# Shaping a nanobody against a Mesorhizobium FluMu domain protein

The target is the Mu-like prophage FluMu N-terminal domain-containing protein from Mesorhizobium.

Target sequence: MSAMKAVSVLISVRVAQEGNVHGREIIKGTDDEIPEEMFESLAKAGYVEAIASGKKGKKTKPSADEAREAMIADLGALSDDELAGIIKAEKITVDAADSRDAVLGKIADARIAAQA

Starting nanobody, numbered sequentially along the chain: QVQLVESGGGLVQAGGSLRLSCAVSGRTSTAYIIGWFRQAPGKEREFVAGISWIDDKTYVADSAKGRFTISRDNAKNSVYLQMDSLKPEDTALYYCAARDLFTGSDASDPSRYEYWGQGTQVTVSS

Computed backbone of the complex, before any changes:
């Protein structure tokens, strides 16, 4: 029986699969599990890298929408005074008619734009 | 709690100028808009101008544009309404008010202003 190792897939590649003579393809940008005996060679070649054990299911890189939602969630935990400090320091344009949620989105969008 | 004290009202001739001051004290954290409202006898309270405490963005009613300027002085925790080219119809009790920044309502909506001063009278004679 082969022990399995959780990995992040950096480049799509076909890997051995028990009971399947053609193997299966693991997809770039997804999390998957591969036989441990394959890990060293695939990682050295740059196809995979290890992820923390104990997670179940596939883990993928967050999409742009998921990254934005995570930023908004983190910002939403801040007090109004902390948000005001961010607005001032980062020169975020806000309007009197903006709801709190709209302001969180404006901060997140400005931070995303600054990364480009 | 925020406390607001207006000053600078008085009697002035039409065409004259007057500067109102609003001293802001109490809670020092600062996600507020400070607004000036006015109320003439028999009329509803009317928005005049407002300023965001965070970034100095200003909001000016159409009736005041070109004549009134709102500003603030961080060092004195004060907001000023410079009123030029005054007309008899500007005669009113002028209130300073404060609201939270994140209420989702237009700066002109008095129902969103939680803190109010007692007002200062401006009288413009013909």
């Amino acid at each position: 029986m082969s022990a399995m190792k959780a990995v992040s897939v950096l480049i799509s590649v076909r890997v051995a699969q028990e009971g399947n003579v053609h193997g299966r393809e693991i997809i770039k940008g997804t999390d998957d599990e591969i036989p441990e005996e394959m890990f060293e060679s695939l990682a050295k070649a740059g196809y995979v890298e290890a992820i923390a054990s104990g997670k179940k299911g596939k883990k993928t890189k967050p999409s742009a929408d998921e990254a934005r939602e995570a930023m908004i969630a983190d910002l939403g935990a801040l007090s109004d005074d902390e948000l005001a400090g961010i607005i001032k320091a980062e020169k975020i344009t806000v309007d009197a008619a903006d709801s709190r949620d709209a302001v969180l989105g404006k901060i997140a969008d400005a931070r995303i734009a600054a990364q480009a | 709690q925020v406390q607001l004290v207006e000053s600078g009202g008085g009697l002035v001739q039409a065409g004259g100028s007057l500067r109102l001051s609003c001293a802001v004290s109490g809670r020092t954290s600062t996600a507020y808009i400070i607004g000036w409202f006015r109320q003439a006898p028999g009329k509803e309270r009317e928005f005049v101008a407002g300023i965001s405490w965070i970034d100095d963005k200003t909001y000016v009613a159409d009736s005041a544009k070109g004549r009134f300027t709102i500003s603030r002085d961080n060092a004195k925790n004060s907001v000023y309404l410079q009123m030029d080219s005054l007309k008899p119809e500007d005669t009113a009790l002028y209130y300073c008010a404060a609201r939270d920044l994140f209420t989702g309502s237009d700066a002109s909506d008095p129902s969103r202003y939680e803190y109010w001063g007692q007002g200062t009278q401006v009288t413009v004679s013909s």

All structures and binding effects here are model predictions, so experiments might show something different.

## The CDR3 contact with the target's helices

With Ala31 to Thr in CDR1 and Phe102 to His in CDR3, the binder is predicted to fall far behind the starting design, our first reference. Binder Ala31 only grazes the target, but Phe102 nestles against target Asp80, Leu83, Ile87, Arg100 and Val103, all in helices. The variant has no reliable pose. Polar histidine probably suits this largely greasy patch poorly, though Thr31 may share the blame.

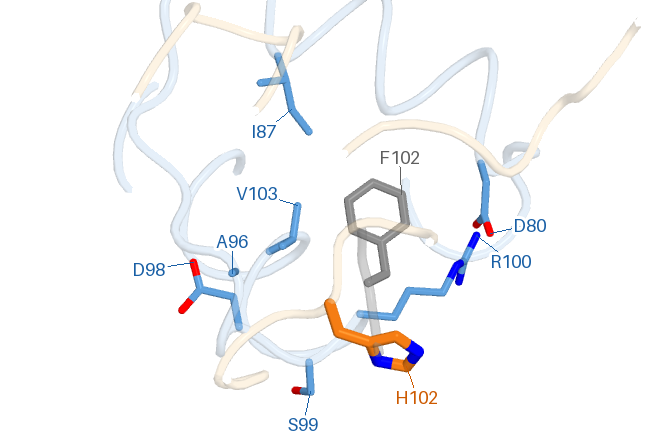
Phe102 to His, overlaid on the reference pose near target Asp80, Ile87 and Val103, with the old side chain gray, the new one orange and target residues blue. Only one of the repeated predictions is pictured each time, with dashes for its possible hydrogen bonds; the text goes by what most predictions agree on, which may be fewer bonds.

Swap Phe102 to Trp and Ser105 to Asn, both in CDR3, and predicted affinity drops. Binder Ser105 only brushes target Ala96 and Ala97, so suspicion falls on tryptophan, which stays aromatic but may be too bulky. Without a dependable pose, that remains a guess.

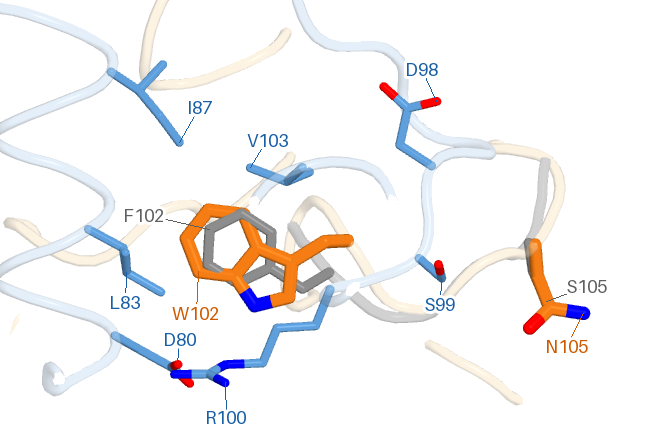
Phe102 to Trp and Ser105 to Asn, with target Leu83, Ile87, Asp98 and Val103.

## Along the target's loop

Between the reference and a variant with Tyr59 to Phe in CDR2, the better predicted binder is the reference. The tyrosine rests on target Ala96 and hydrogen-bonds to its backbone. Phenylalanine lacks only the hydroxyl, yet the binder can no longer be placed with confidence, suggesting that this bond matters.

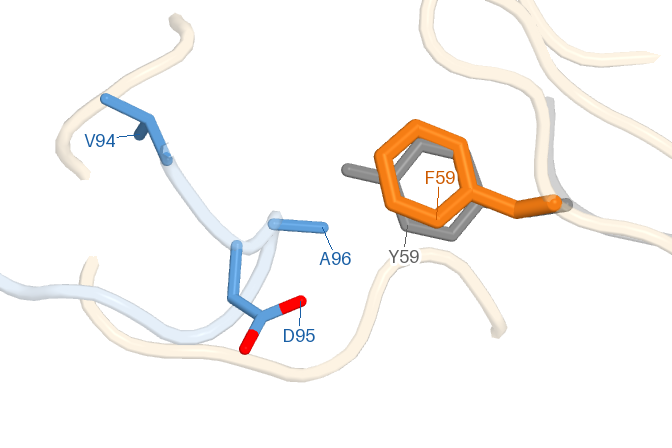
Tyr59 to Phe beside target Val94, Asp95 and Ala96.

Carrying Lys57 to Pro in CDR2 and Leu101 to Asn in CDR3, the binder is expected to trail the reference badly. Binder Lys57 forms a salt bridge with target Asp95 and a hydrogen bond to the target's Val94 backbone, while Leu101 makes only glancing contact. Proline's side chain can supply neither bond and may distort the loop, which could explain why no convincing pose emerges.

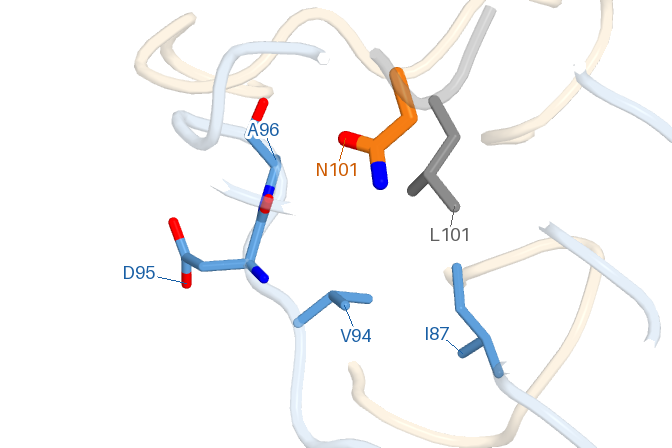
Leu101 to Asn, overlaid on the reference pose near target Ile87, Val94 and Ala96.

Change Ser52 to Gln in CDR2, and predicted affinity rises sharply. Serine has no lasting contact, whereas the longer glutamine reaches the backbone of target Val94 with a hydrogen bond. Binder Leu101 now also leans on Val94, and binder Ser105 gains a backbone-to-backbone bond with target Ala96. This fuller grip apparently outweighs a new approach of like charges, binder Asp100 and target Asp80. The variant becomes the reference.

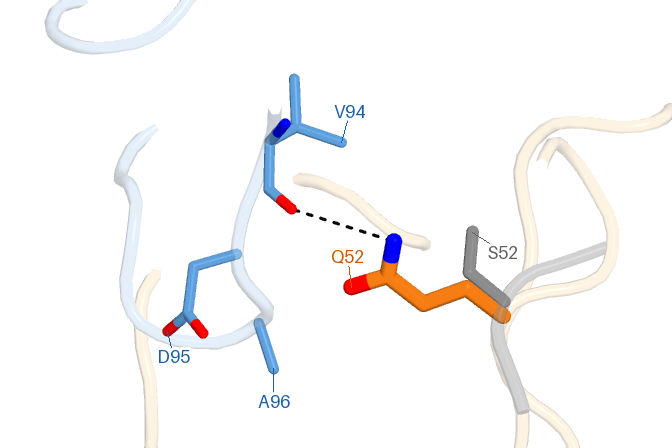
Ser52 to Gln beside target Val94, Asp95 and Ala96.

## Around target Ala84 and Ile87

Of the new reference and a variant with Ile54 to Tyr and Gly104 to Asn, the predictions favor the reference by far. In CDR2, Ile54 lies against target Ala84, Ile87 and Lys88; in CDR3, the Gly104 backbone bonds to that of target Asp98. Either larger replacement could crowd its site, and the variant finds no trustworthy pose.

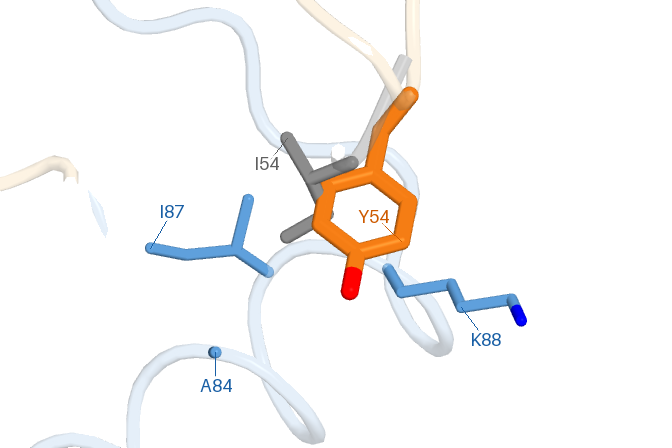
Ile54 to Tyr beside target Ala84, Ile87 and Lys88.

With Phe102 to Val and Asp106 to Ala in CDR3, the binder is predicted to do far worse than the reference. Its placement becomes uncertain. Binder Asp106 merely skims target Ala96 and Ala97, so the likelier cause is valine, which is hydrophobic but probably too short to span the ring's patch.

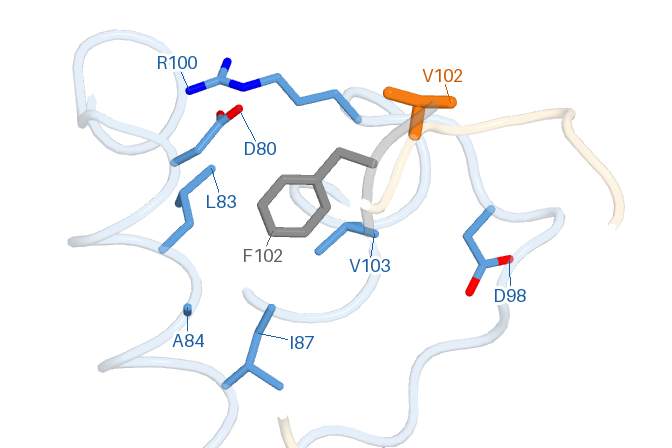
Phe102 to Val, overlaid on the reference pose near target Leu83, Ile87 and Val103.

Swap Thr30 to Ala in CDR1, and computed affinity decreases. Threonine lightly touches target Ala84, while alanine holds no steady contact. The backbone bond between binder Ser105 and target Ala96 also disappears, so trimming this edge residue may shift how the binder sits.

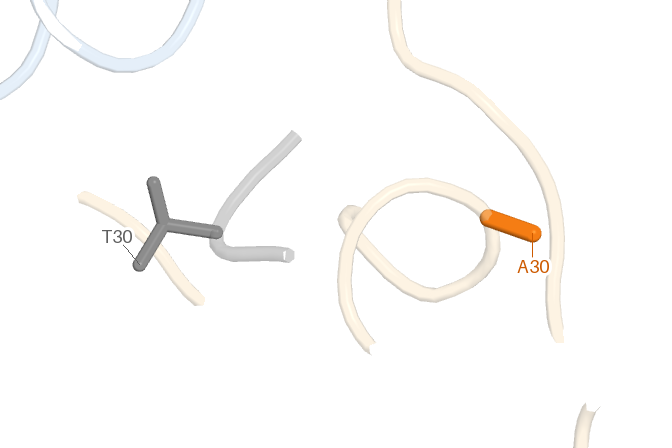
Thr30 to Ala, with the old binder overlaid on the new pose and no target residue close enough to draw.

## Position 105 and the neighboring loops

Between the reference and the Ser105 to Ala variant, neither is the clearly better predicted binder. Alanine keeps the bond to target Ala96, which runs between backbones and needs no serine hydroxyl. The reference retains Ser105.

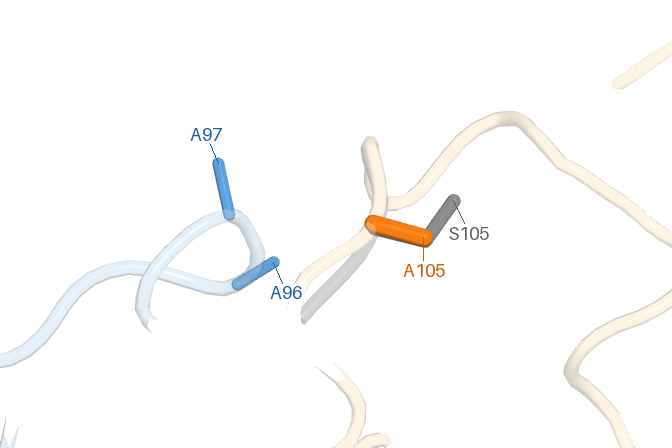
Ser105 to Ala beside target Ala96 and Ala97.

Given Tyr59 to Ile and Ser105 to Gly, the binder is expected to underperform the reference. Isoleucine loses both the packing and the hydrogen bond that tyrosine makes with target Ala96. Binder Gly105 only grazes that loop, its backbone bond gone. These losses plausibly explain the decline, though the swaps cannot be separated.

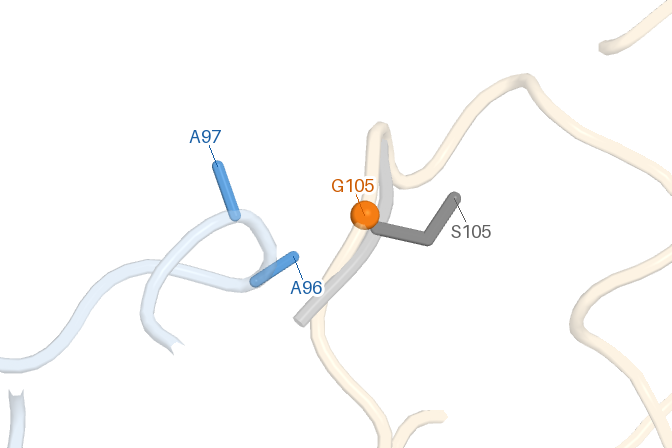
Ser105 to Gly beside target Ala96 and Ala97.

Pair Ala31 to Lys with Ser105 to Gly, and predicted affinity increases. Where alanine hardly reaches the helix, lysine lies along target Asp80 and Asp81 and forms a salt bridge with Asp81. Binder Gly105 keeps the backbone bond to target Ala96 this time, and binder Phe102 adds contact with target Ala84. A positive charge facing an acidic patch is the likely benefit, but it is not isolated. Both swaps enter the reference.

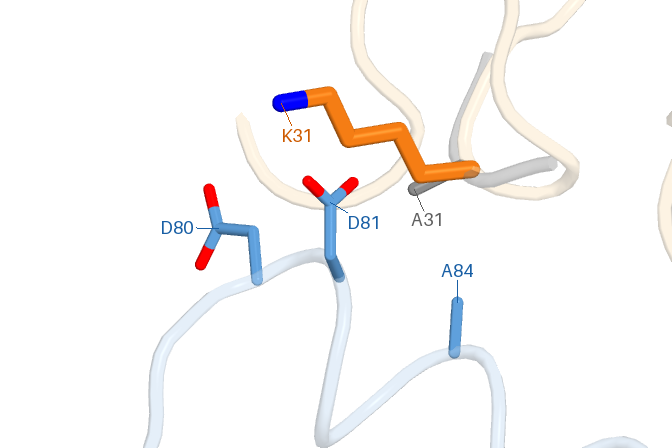
Ala31 to Lys beside target Asp80, Asp81 and Ala84.

## The surface around target Asp80

Of this reference and the Phe102 to Arg variant, the reference is by far the better predicted binder. Arginine might seem a partner for target Asp80, but it replaces a ring that also touches target Leu83, Ile87, Val103 and the positive Arg100. No reliable pose results, suggesting that this site needs nonpolar packing more than charge.

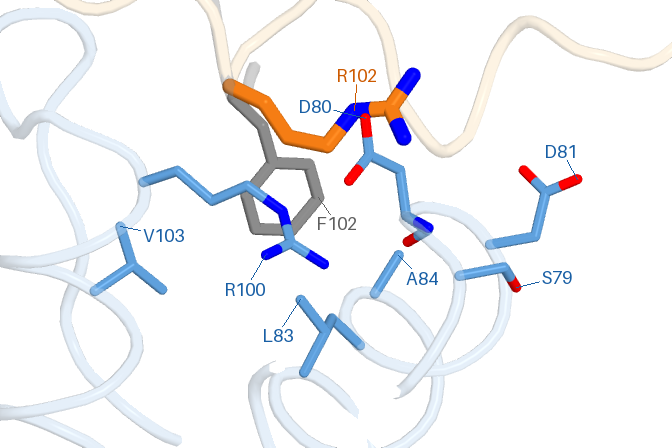
Phe102 to Arg, overlaid on the reference pose near target Asp80, Leu83 and Arg100.

With Phe102 to Ile and Gly104 to Gln, the binder is predicted to fall far short of the reference. Again its pose is unresolved. Branched isoleucine probably cannot reproduce the flat ring's contacts. Binder Gly104 only skims the target loop in this reference, but glutamine could still cost space or flexibility.

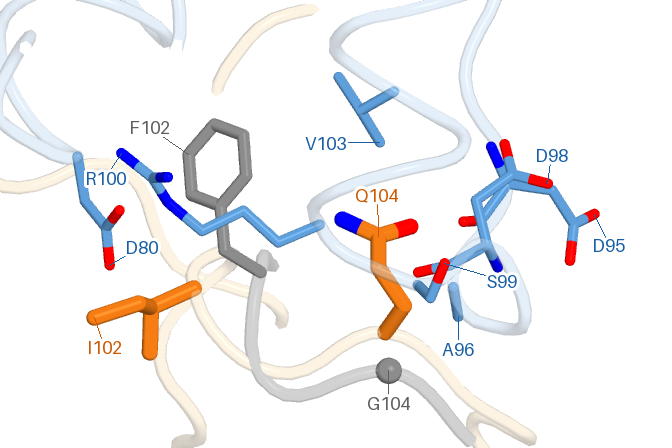
Phe102 to Ile and Gly104 to Gln, overlaid on the reference pose near target Asp80, Asp98 and Val103.

Change Asp100 to Gln in CDR3, and modelled affinity roughly matches the reference. The like-charge pairing with target Asp80 gives way to a faint touch. Binder Phe102 and Gly104 gain backbone bonds to target Arg100 and Asp98 respectively, while binder Gly105 loses its bond to target Ala96. Removing the charge seems insufficient, and the swap is not kept.

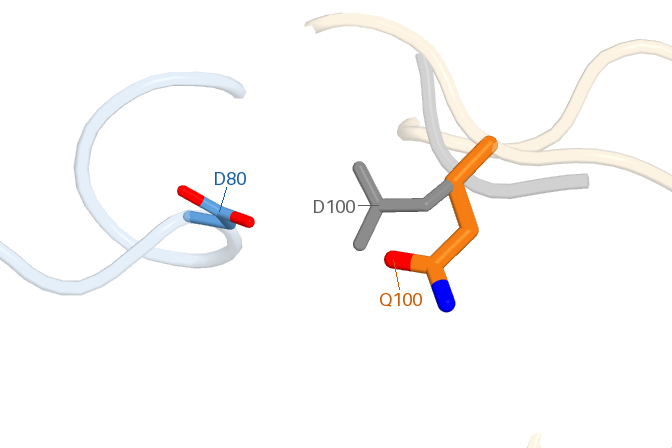
Asp100 to Gln beside target Asp80.

Between the reference and a variant with Thr30 to Ile and Asp100 to Asn, the better predicted binder is the variant. Isoleucine settles against target Ala84 and Lys88, and neutral asparagine hydrogen-bonds to target Asp80 where aspartate presented a like charge. The backbone of binder Ile54 gains a bond to target Lys88, although binder Arg27 loses a salt bridge with target Asp81. Either swap could drive the gain, and both join the reference.

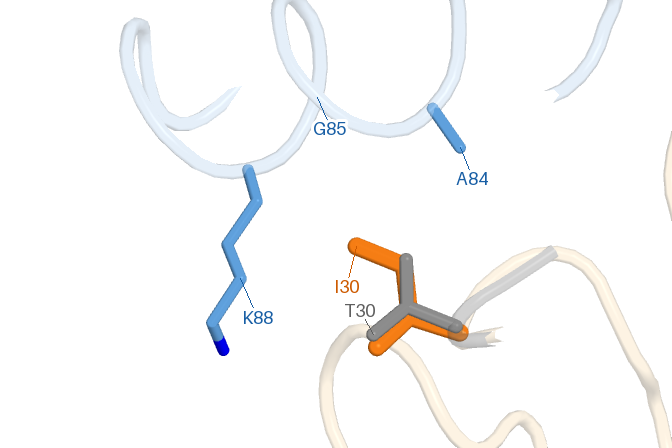
Thr30 to Ile beside target Ala84, Gly85 and Lys88.

## Beside target Val94 and Ala96

Carrying Tyr59 to Trp and Leu101 to Phe, the binder is expected to trail the reference. Phenylalanine extends leucine's contact with target Val94 to Asp95, Ala96 and Val103. Tryptophan still rests on target Ala96 but loses tyrosine's hydrogen bond. Binder Gln52 also loses its bonds to the target's Val94 and Ala96 backbone, and binder Arg99 stops packing against Ala96. The added bulk appears to cost more than it returns.

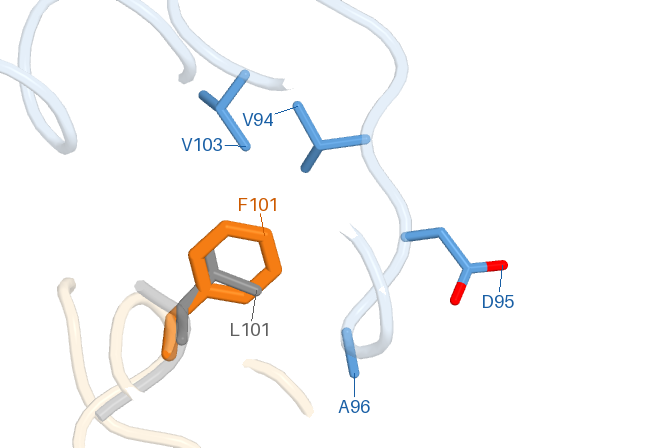
Leu101 to Phe beside target Val94, Asp95, Ala96 and Val103.

## The whole interface

The best design carries Thr30 to Ile, Ala31 to Lys, Ser52 to Gln, Asp100 to Asn and Ser105 to Gly. It has a confidently modelled interface and is predicted to bind far better than the start.

Final sequence: QVQLVESGGGLVQAGGSLRLSCAVSGRTSIKYIIGWFRQAPGKEREFVAGIQWIDDKTYVADSAKGRFTISRDNAKNSVYLQMDSLKPEDTALYYCAARNLFTGGDASDPSRYEYWGQGTQVTVSS

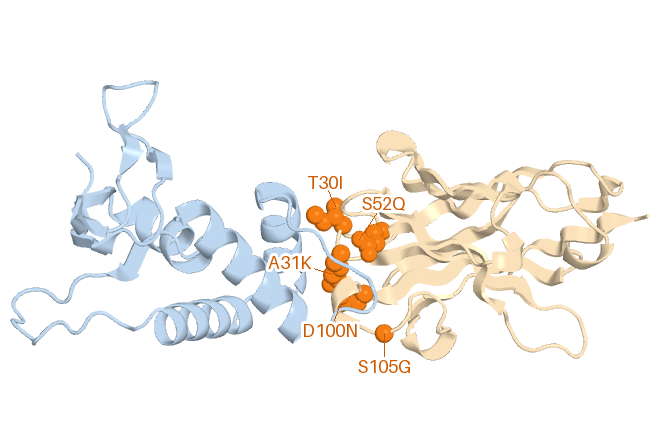
The final complex, with the target pale blue, the binder pale orange and side chains that differ from the start as orange spheres.

On the target's helices, the predictions favor phenylalanine at binder position 102, supported by isoleucines at 54 and 30. Facing target Asp80 and Asp81, they favor a positive lysine at 31 and a neutral hydrogen-bonding asparagine at 100, though the swaps at 30, 31 and 100 each arrive with a partner.

Along the target's loop, they favor hydrogen bonds to the backbone from binder Gln52, Tyr59 and Arg99, with Lys57 pairing with target Asp95 and Leu101 resting on target Val94. Small residues suit binder position 105, which bonds through its backbone.

The predictions argue against replacing binder Phe102 or Tyr59, or trimming position 30 to alanine. On the less direct evidence of paired swaps, they also discourage proline at 57 and extra bulk at 54, 101 or 104.